Designing a minibinder against hypoxanthine phosphoribosyltransferase

The binder covers a surface of hypoxanthine phosphoribosyltransferase, a purine salvage enzyme from Actinomycetes, where a helix, a strand and several loops meet. Whether a substitution strengthens binding, weakens it or leaves it alone is decided by computation, and every structure is likewise modelled rather than measured.

Target sequence: MGTDSARGELARVLFTREQIRDRVRGLGAEITRDYRGRDLVVIGVLKGAAAFTVDLARAIDLPLAMDWAAVSTYGRGSTAGEPRLLKDVGEDLTGRDVLVVEDILDTGTTLAWLLARFREQSPASLHCCVLLRKPHAVAKPVEPRYVGFDITEHWVAGYGIDYAERHRNIEDIHEVRLPAAAPATSA

Starting binder sequence: QDADKFTTVSELKDDLLKAFKAGGDISGGIKSAADYAENSLDMENPEHIEAMADVLNSLAARR

The predicted pose of the binder on its target:
């Protein structure tokens, strides 16, 4: 059973379920201290951050509101390719303390776009929490207040994070290895 | 942009809840639902996204 070149295969475990659980508990404790007494709204970005956001919210020992957003990063039939909201938040963010939760911070361009839209509602505060931060993600538009893990791997999957719409259901986070071209069939 | 494979948003929510229950606890439920979502949800369909968000809210709301 060969792996399709577009699908990739799971390689080494980067973070086990237990490591993720421990880190999420730690993040929850930090957020609990920092947001005590505030009107906290936690917004998860679908689909990749679903597992992380639910686990994180249950690790925060504060009353909080939950909401979700989804963003498309391409435009069908358009050369602009500007992001658009597939799902906007239903919560009113005005004057509230908003924490946006994302699975991976890569370039930060899409997350910055989303944060700019939420800032138009004049929240009392607006920050983000990312489970994984890639090195290039610090280039510019987003400085996350909370980071689960810094990583050097380009492709990862598991814990709700997909590669080519696969592997979300794996409890650990793995590096994804793209199929190497066989020596005789370099592709 | 209707839900091409589902007759109602309610049926989609019911399927998601069943997948969550099959996983046992919250972590296992999210794993089971993520597997379901990879095979069944269209993330370009706003009704599918809304259904997923509604289910996740109900699972995360309790402290």
């Amino acid at each position: 059973m060969g792996t399709d070149s577009a699908r990739g295969e799971l390689a080494r475990v980067l973070f086990t379920r237990e490591q993720i659980r421990d880190r999420v508990r730690g993040l929850g404790a930090e957020i609990t201290r920092d947001y005590r007494g505030r009107d906290l709204v936690v917004i998860g970005v679908l689909k990749g951050a679903a597992a992380f956001t639910v686990d994180l919210a249950r690790a925060i020992d504060l009353p909080l509101a939950m909401d979700w957003a989804a963003v498309s990063t391409y435009g069908r039939g358009s050369t602009a390719g500007e992001p658009r909201l597939l799902k906007d938040v239903g919560e009113d963010l005005t004057g509230r303390d908003v924490l946006v939760v994302e699975d991976i911070l890569d370039t930060g361009t899409t997350l910055a776009w989303l944060l700019a839209r939420f800032r138009e509602q004049s929240p009392a505060s607006l920050h983000c929490c990312v489970l994984l931060r890639k090195p290039h993600a610090v280039a510019k538009p987003v400085e996350p207040r909370y980071v689960g893990f810094d990583i050097t791997e380009h492709w990862v999957a598991g814990y709700g994070i997909d590669y080519a719409e696969r592997h979300r259901n794996i409890e650990d986070i793995h590096e994804v290895r793209l199929p190497a071209a066989a020596p005789a069939t370099s592709a | 942009q209707d839900a091409d494979k589902f007759t109602t948003v309610s049926e989609l929510k019911d399927d998601l809840l069943k997948a969550f229950k099959a996983g046992g606890d919250i972590s296992g439920g999210i794993k089971s639902a993520a597997d379901y979502a990879e095979n069944s949800l269209d993330m370009e369909n706003p009704e599918h996204i809304e259904a997923m968000a509604d289910v996740l809210n109900s699972l995360a709301a309790r402290r």

Each step alters the reference, meaning the best design so far. Substitutions are always in the binder, and the enzyme's residues are marked as the target's.

1. Q: The starting design has no reliable bound pose, so N57 and L59, in helix 3, have no assignable partners. What does N57E+L59A do?

A: The pair is predicted to be deleterious and is dropped. The variant has no dependable pose either, so contacts cannot explain the result.

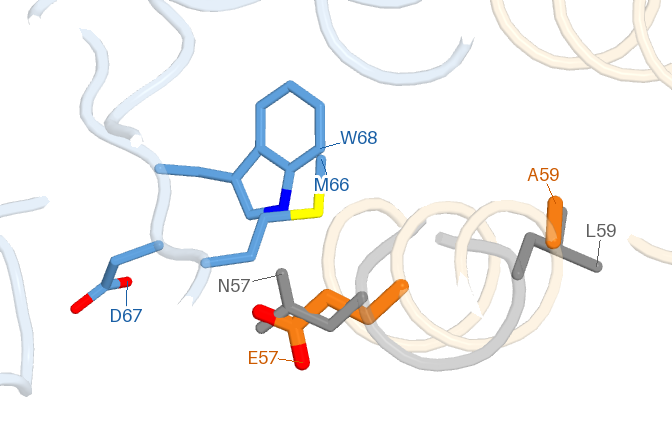
N57E+L59A is shown near target M66, D67 and W68, with old side chains gray, new ones orange and target residues blue. Only one of the repeated predictions is pictured each time, with dashes for its possible hydrogen bonds; only those that persist from model to model count as bonds in the text.

2. Q: E38, in helix 2, and N57 likewise have no assignable partners. How does E38D+N57T fare?

A: This combination is predicted to be beneficial and becomes the reference. A credible pose appears: D38 forms salt bridges with target K47 and R168 and lies against the arginine, while T57 hydrogen-bonds to target W68. These short polar side chains may anchor both helices, though their contributions cannot be separated.

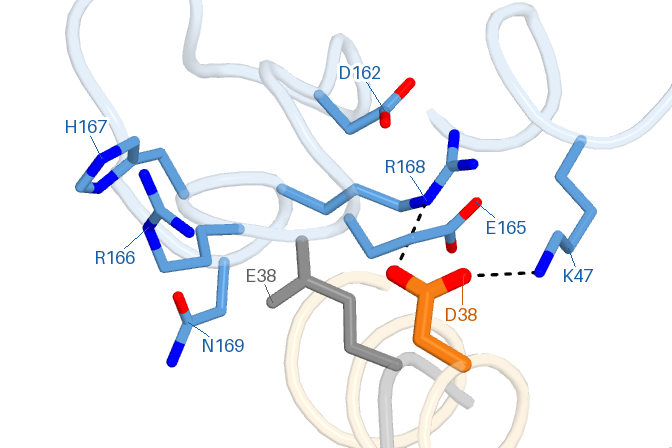
E38D is shown with target K47, R168 and neighboring residues.

3. Q: Loop residue E44 forms a salt bridge with target R84, and L56, in helix 3, rests against target A50, V54 and W68. What follows from E44L+L56E?

A: The predicted effect is strongly deleterious, and the reference stands. The variant no longer settles into a reliable pose. Leucine cannot keep the salt bridge, and glutamate would bring charge into a nonpolar patch, so either could be responsible.

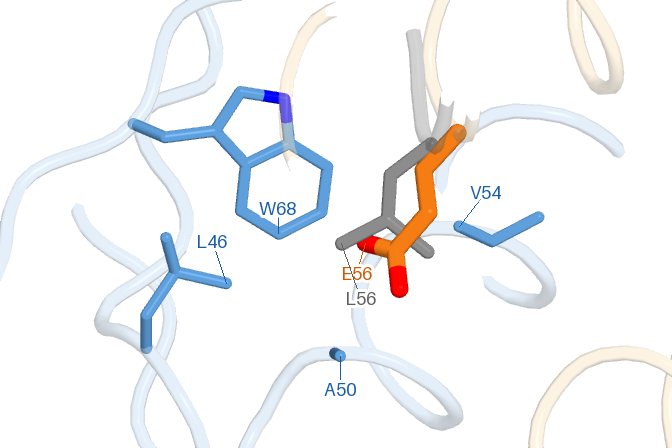
L56E, laid onto the reference's pose, is shown with target L46, A50, V54 and W68.

4. Q: K31, in helix 2, lies against target Y159, N169 and E171, and M52, in helix 3, against target L46 and K47. What is the effect of K31L+M52L?

A: The pair is predicted to be strongly beneficial, and both leucines are carried forward. L31 keeps the lysine's partners and adds target A51, while L52 keeps the methionine's. The backbone of binder L59 loses a hydrogen bond to target R58. Leucine may supply similar nonpolar packing with less flexibility, and at 31 without a charge to shield from water, but neither substitution is tested alone.

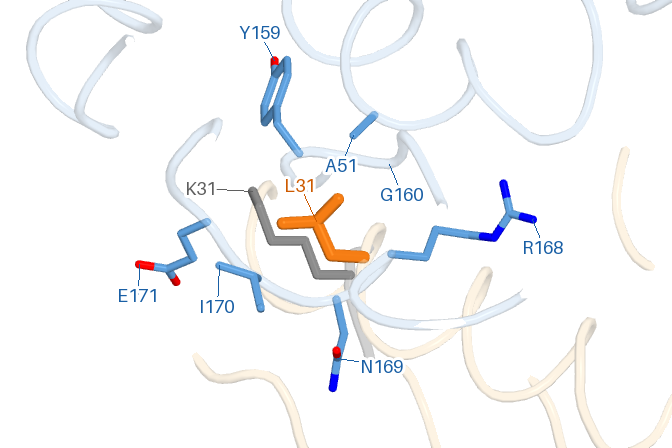
K31L is shown with target A51, Y159, N169, E171 and their neighbors.

5. Q: D35, in helix 2, touches target N169. What happens with D35A?

A: Alanine is predicted to be beneficial and joins the reference. It still touches target N169, so no new partner explains the gain. It may help by favoring the helix, or by removing a carboxylate that has no salt bridge to the target.

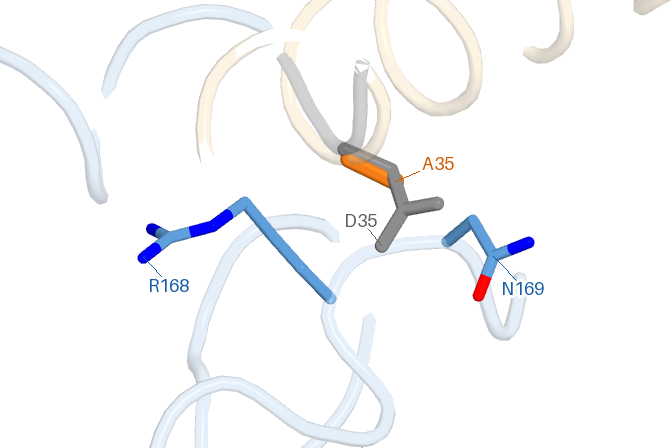
D35A is shown with target R168 and N169.

6. Q: In helix 3, E50 grazes target K87, while A60 sits against target V54 and M66 and hydrogen-bonds through its backbone to target R58. How does E50R+A60V compare?

A: It is predicted to be deleterious and is set aside. R50 finds no lasting partner. V60 keeps the packing and adds target A57, but the backbone bond to target R58 now comes from binder L59 instead. Valine may crowd the helix end, or arginine may be repelled by target K87.

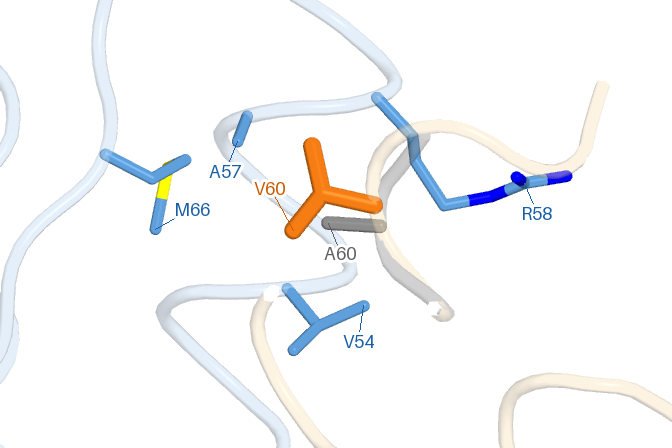
A60V is shown with target V54, A57, R58 and M66.

7. Q: In helix 2, S27 hydrogen-bonds to target D55, and A34 touches target R168. What does S27T+A34V do?

A: The prediction is beneficial, so both are kept. T27 preserves the hydrogen bond and also packs against target D55 and Y159, while V34 reaches target K47 as well as R168. The added methyl groups probably fill space at the interface. That seems to outweigh the loss of binder D25's salt bridge with target R17 and binder A60's backbone bond to target R58.

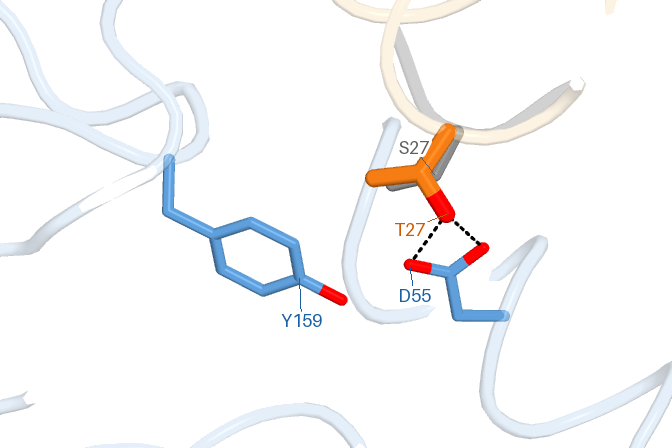
S27T is shown with target D55 and Y159.

8. Q: Loop residue N45 has no lasting contact with the target. What comes of N45D?

A: It is predicted to be neutral and is not adopted. D45 also stays clear of the target, which probably explains the indifference, although binder D25 regains its salt bridge with target R17.

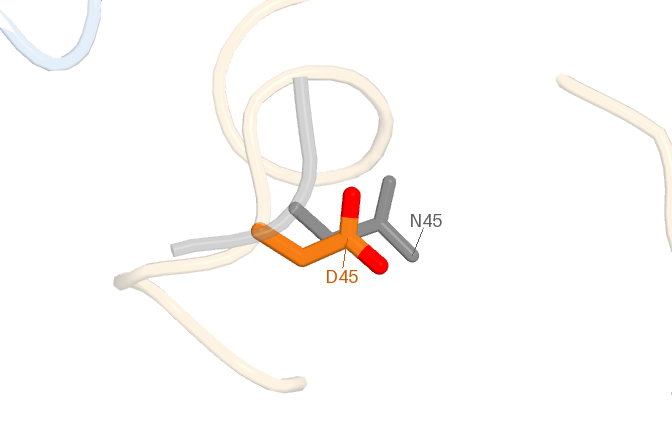
N45D is shown, with no target residue near enough to draw.

9. Q: In the current reference, E50 holds no persistent contact with the target. How does E50Q fare?

A: A neutral result is predicted, and glutamate stays. Q50 only brushes target K87, suggesting that the negative charge here contributes little.

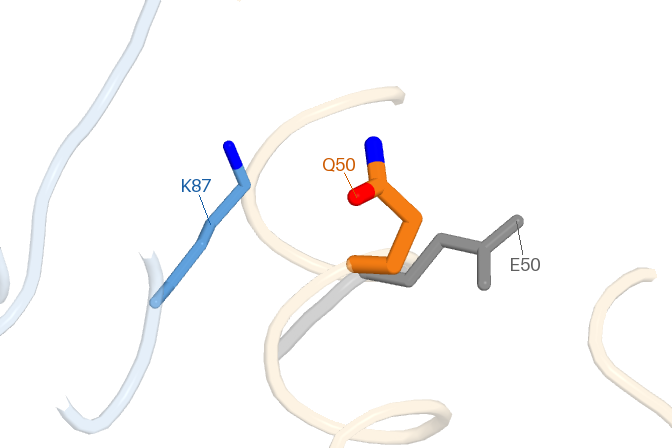
E50Q is shown with target K87.

10. Q: In helix 2, I30 packs against target A50, A51 and V54, and S32 has no lasting partner. L59 skims target V54 and R58, and the backbone of loop residue R62 hydrogen-bonds to target R58. What is the effect of I30V+S32A+L59I+R62L?

A: Together they are predicted to be beneficial, and they make the new reference. Each position keeps its contacts, or lack of them. Binder A60 recovers its backbone bond to target R58, and binder T27 stops packing against target D55. The contacts single out no cause: valine may fit better, alanine may steady the helix, or losing R62 may ease repulsion from target R58.

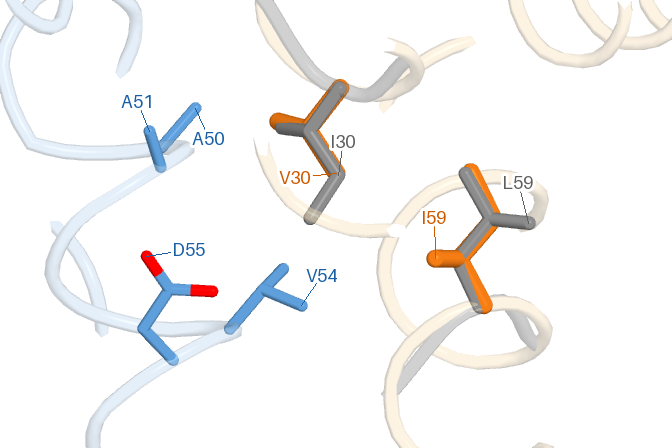
I30V+L59I is shown with target A50, A51, V54 and D55.

11. Q: I26, in helix 2, leans on target R58, and E50 now forms a salt bridge with target K87. What happens with I26V+E50Y?

A: The pair is predicted to be neutral, leaving the reference unchanged. V26 still meets target R58, Y50 packs against target K87, and binder A60 loses its backbone bond. Unless opposing effects cancel, both positions have some latitude.

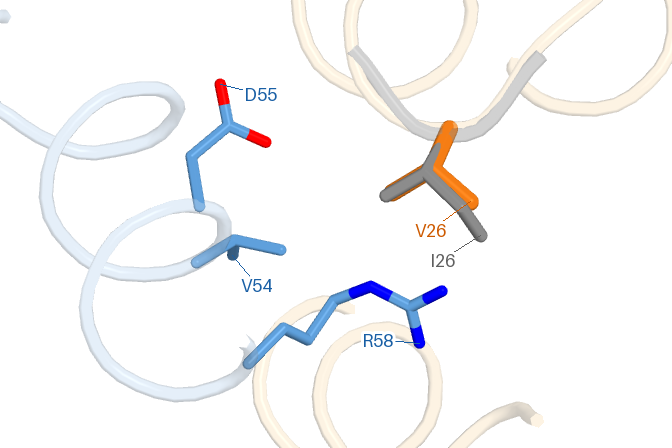
I26V is shown with target V54, D55 and R58.

12. Q: R63, the binder's last residue, makes only glancing contact with target R58. What does R63K do?

A: Lysine is predicted to be neutral and is not retained. It keeps the charge and the marginal contact, so little changes apart from binder T27 packing against target D55 again.

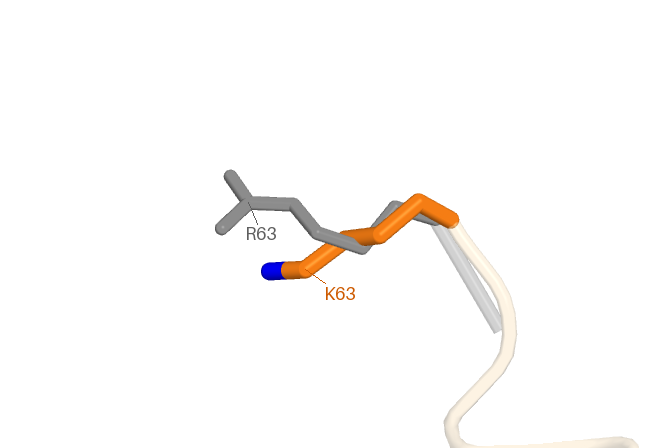
R63K is shown, with no target residue near enough to draw.

13. Q: V34 lies against target K47 and R168, while T57 touches target M66 and hydrogen-bonds to target W68. How does V34E+T57W compare?

A: The predicted outcome is deleterious, and both are discarded. E34 keeps its neighbors and adds target A50, yet forms no salt bridge. W57 touches target M66 but loses the hydrogen bond, and binder L56 slips off target V54. An unpaired charge or an oversized ring could explain the loss.

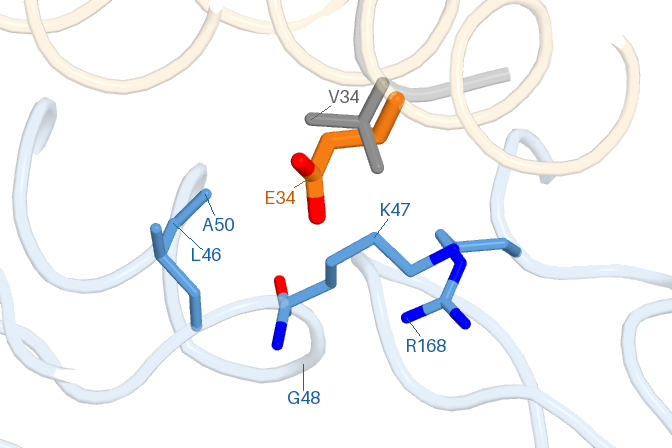
V34E is shown with target L46, K47, G48, A50 and R168.

14. Q: I49, early in helix 3, packs against target L86 and K87. What follows from I49P?

A: Proline is predicted to be neutral, so isoleucine remains. P49 keeps only target K87, while binder M43 gains contact with target L46 and binder T27 with target D55. These gains may compensate, and proline is often tolerated in a helix's first turn.

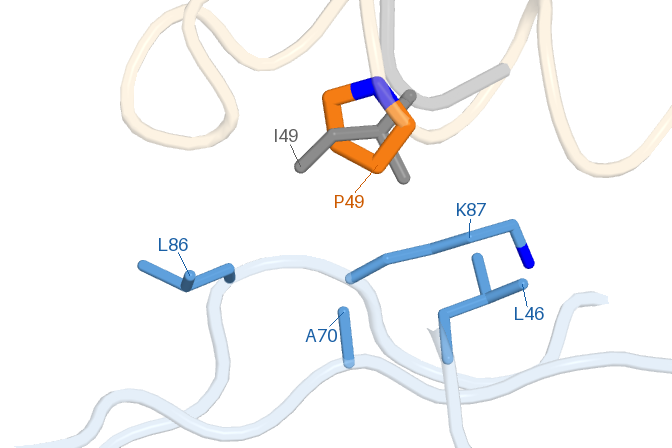
I49P is shown with target L46, A70, L86 and K87.

15. Q: L52 now rests on target K47. A53, beside it in helix 3, packs against target W68 and K87 and makes a backbone hydrogen bond to the tryptophan. What is the effect of L52E+A53M?

A: They are predicted to be deleterious and are not kept. E52 leaves target K47 and just grazes target L46. M53 adds target L46 and A69 but loses the backbone bond. Binder V34 comes away from target K47 and R168, and binder T57 from target M66, suggesting that the added bulk or charge shifts both helices.

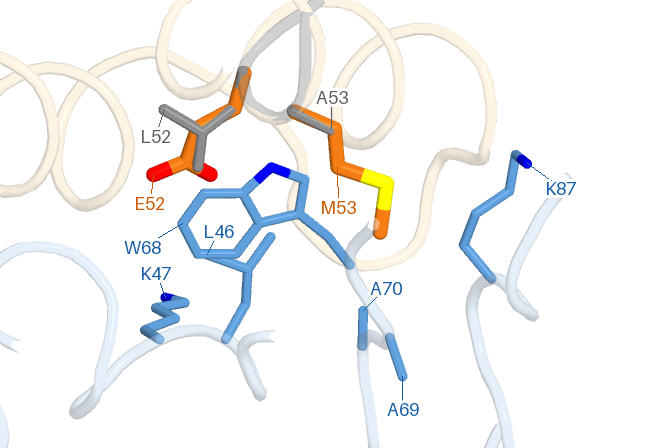
L52E+A53M is shown with target L46, K47, W68, A69, A70 and K87.

16. Q: I26 leans on target R58, and V30 sits against target A50, A51 and V54. How does I26S+V30I fare?

A: This pair is predicted to be deleterious, and the reference holds. S26 trades packing for a hydrogen bond to target R58, and I30 misses target A50. Binder V34 loses target K47 and R168, and the backbone bond to target R58 passes from binder A60 to I59. Isoleucine may prop helix 2 away, consistent with step 10, though serine could also be responsible.

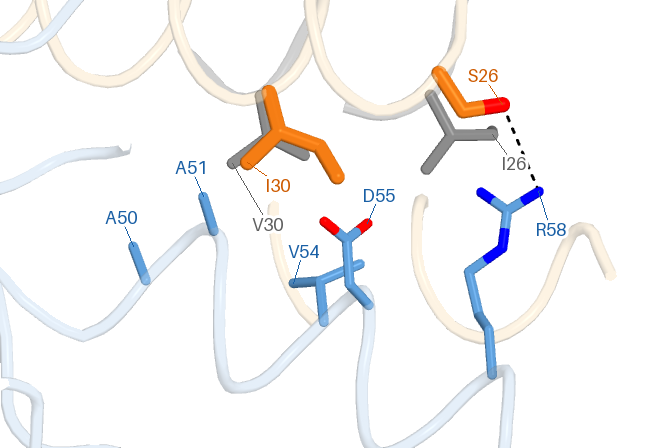
I26S+V30I is shown with target A50, A51, V54, D55 and R58.

The best design is the reference from step 10, carrying S27T+I30V+K31L+S32A+A34V+D35A+E38D+M52L+N57T+L59I+R62L. Its modelled interface is confident, and it is predicted to bind far better than the start.

Final binder sequence: QDADKFTTVSELKDDLLKAFKAGGDITGGVLAAVAYADNSLDMENPEHIEALADVLTSIAALR

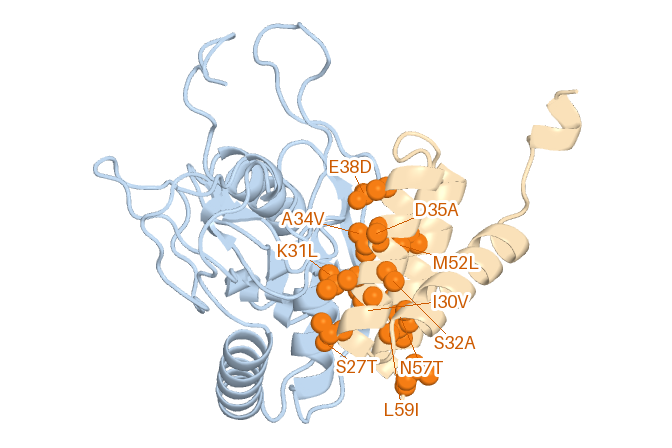
The final complex is shown with the target pale blue, the binder pale orange and side chains that differ from the start as orange spheres.

What does this target want from a binder? The predictions favor a nonpolar center on helices 2 and 3: binder V30, L31 and L56 covering target A50, A51, V54, W68 and Y159, with V34 and L52 against target K47. They favor alanine at binder 35, 53 and 60, the last two bonding through their backbones to target W68 and R58. Around this center, the favored design has threonines at 27 and 57 hydrogen-bonding to target D55 and W68, and acids at 38 and 44 pairing with target K47, R168 and R84. Binder positions 45, 49, 50 and 63 appear more tolerant.

The predictions argue against glutamate at binder 34, 52 or 56, bulkier side chains at 30, 53, 57 or 60, serine at 26 and loss of the acid at 44. Each warning rests on combined substitutions, so it is an inference about the individual position.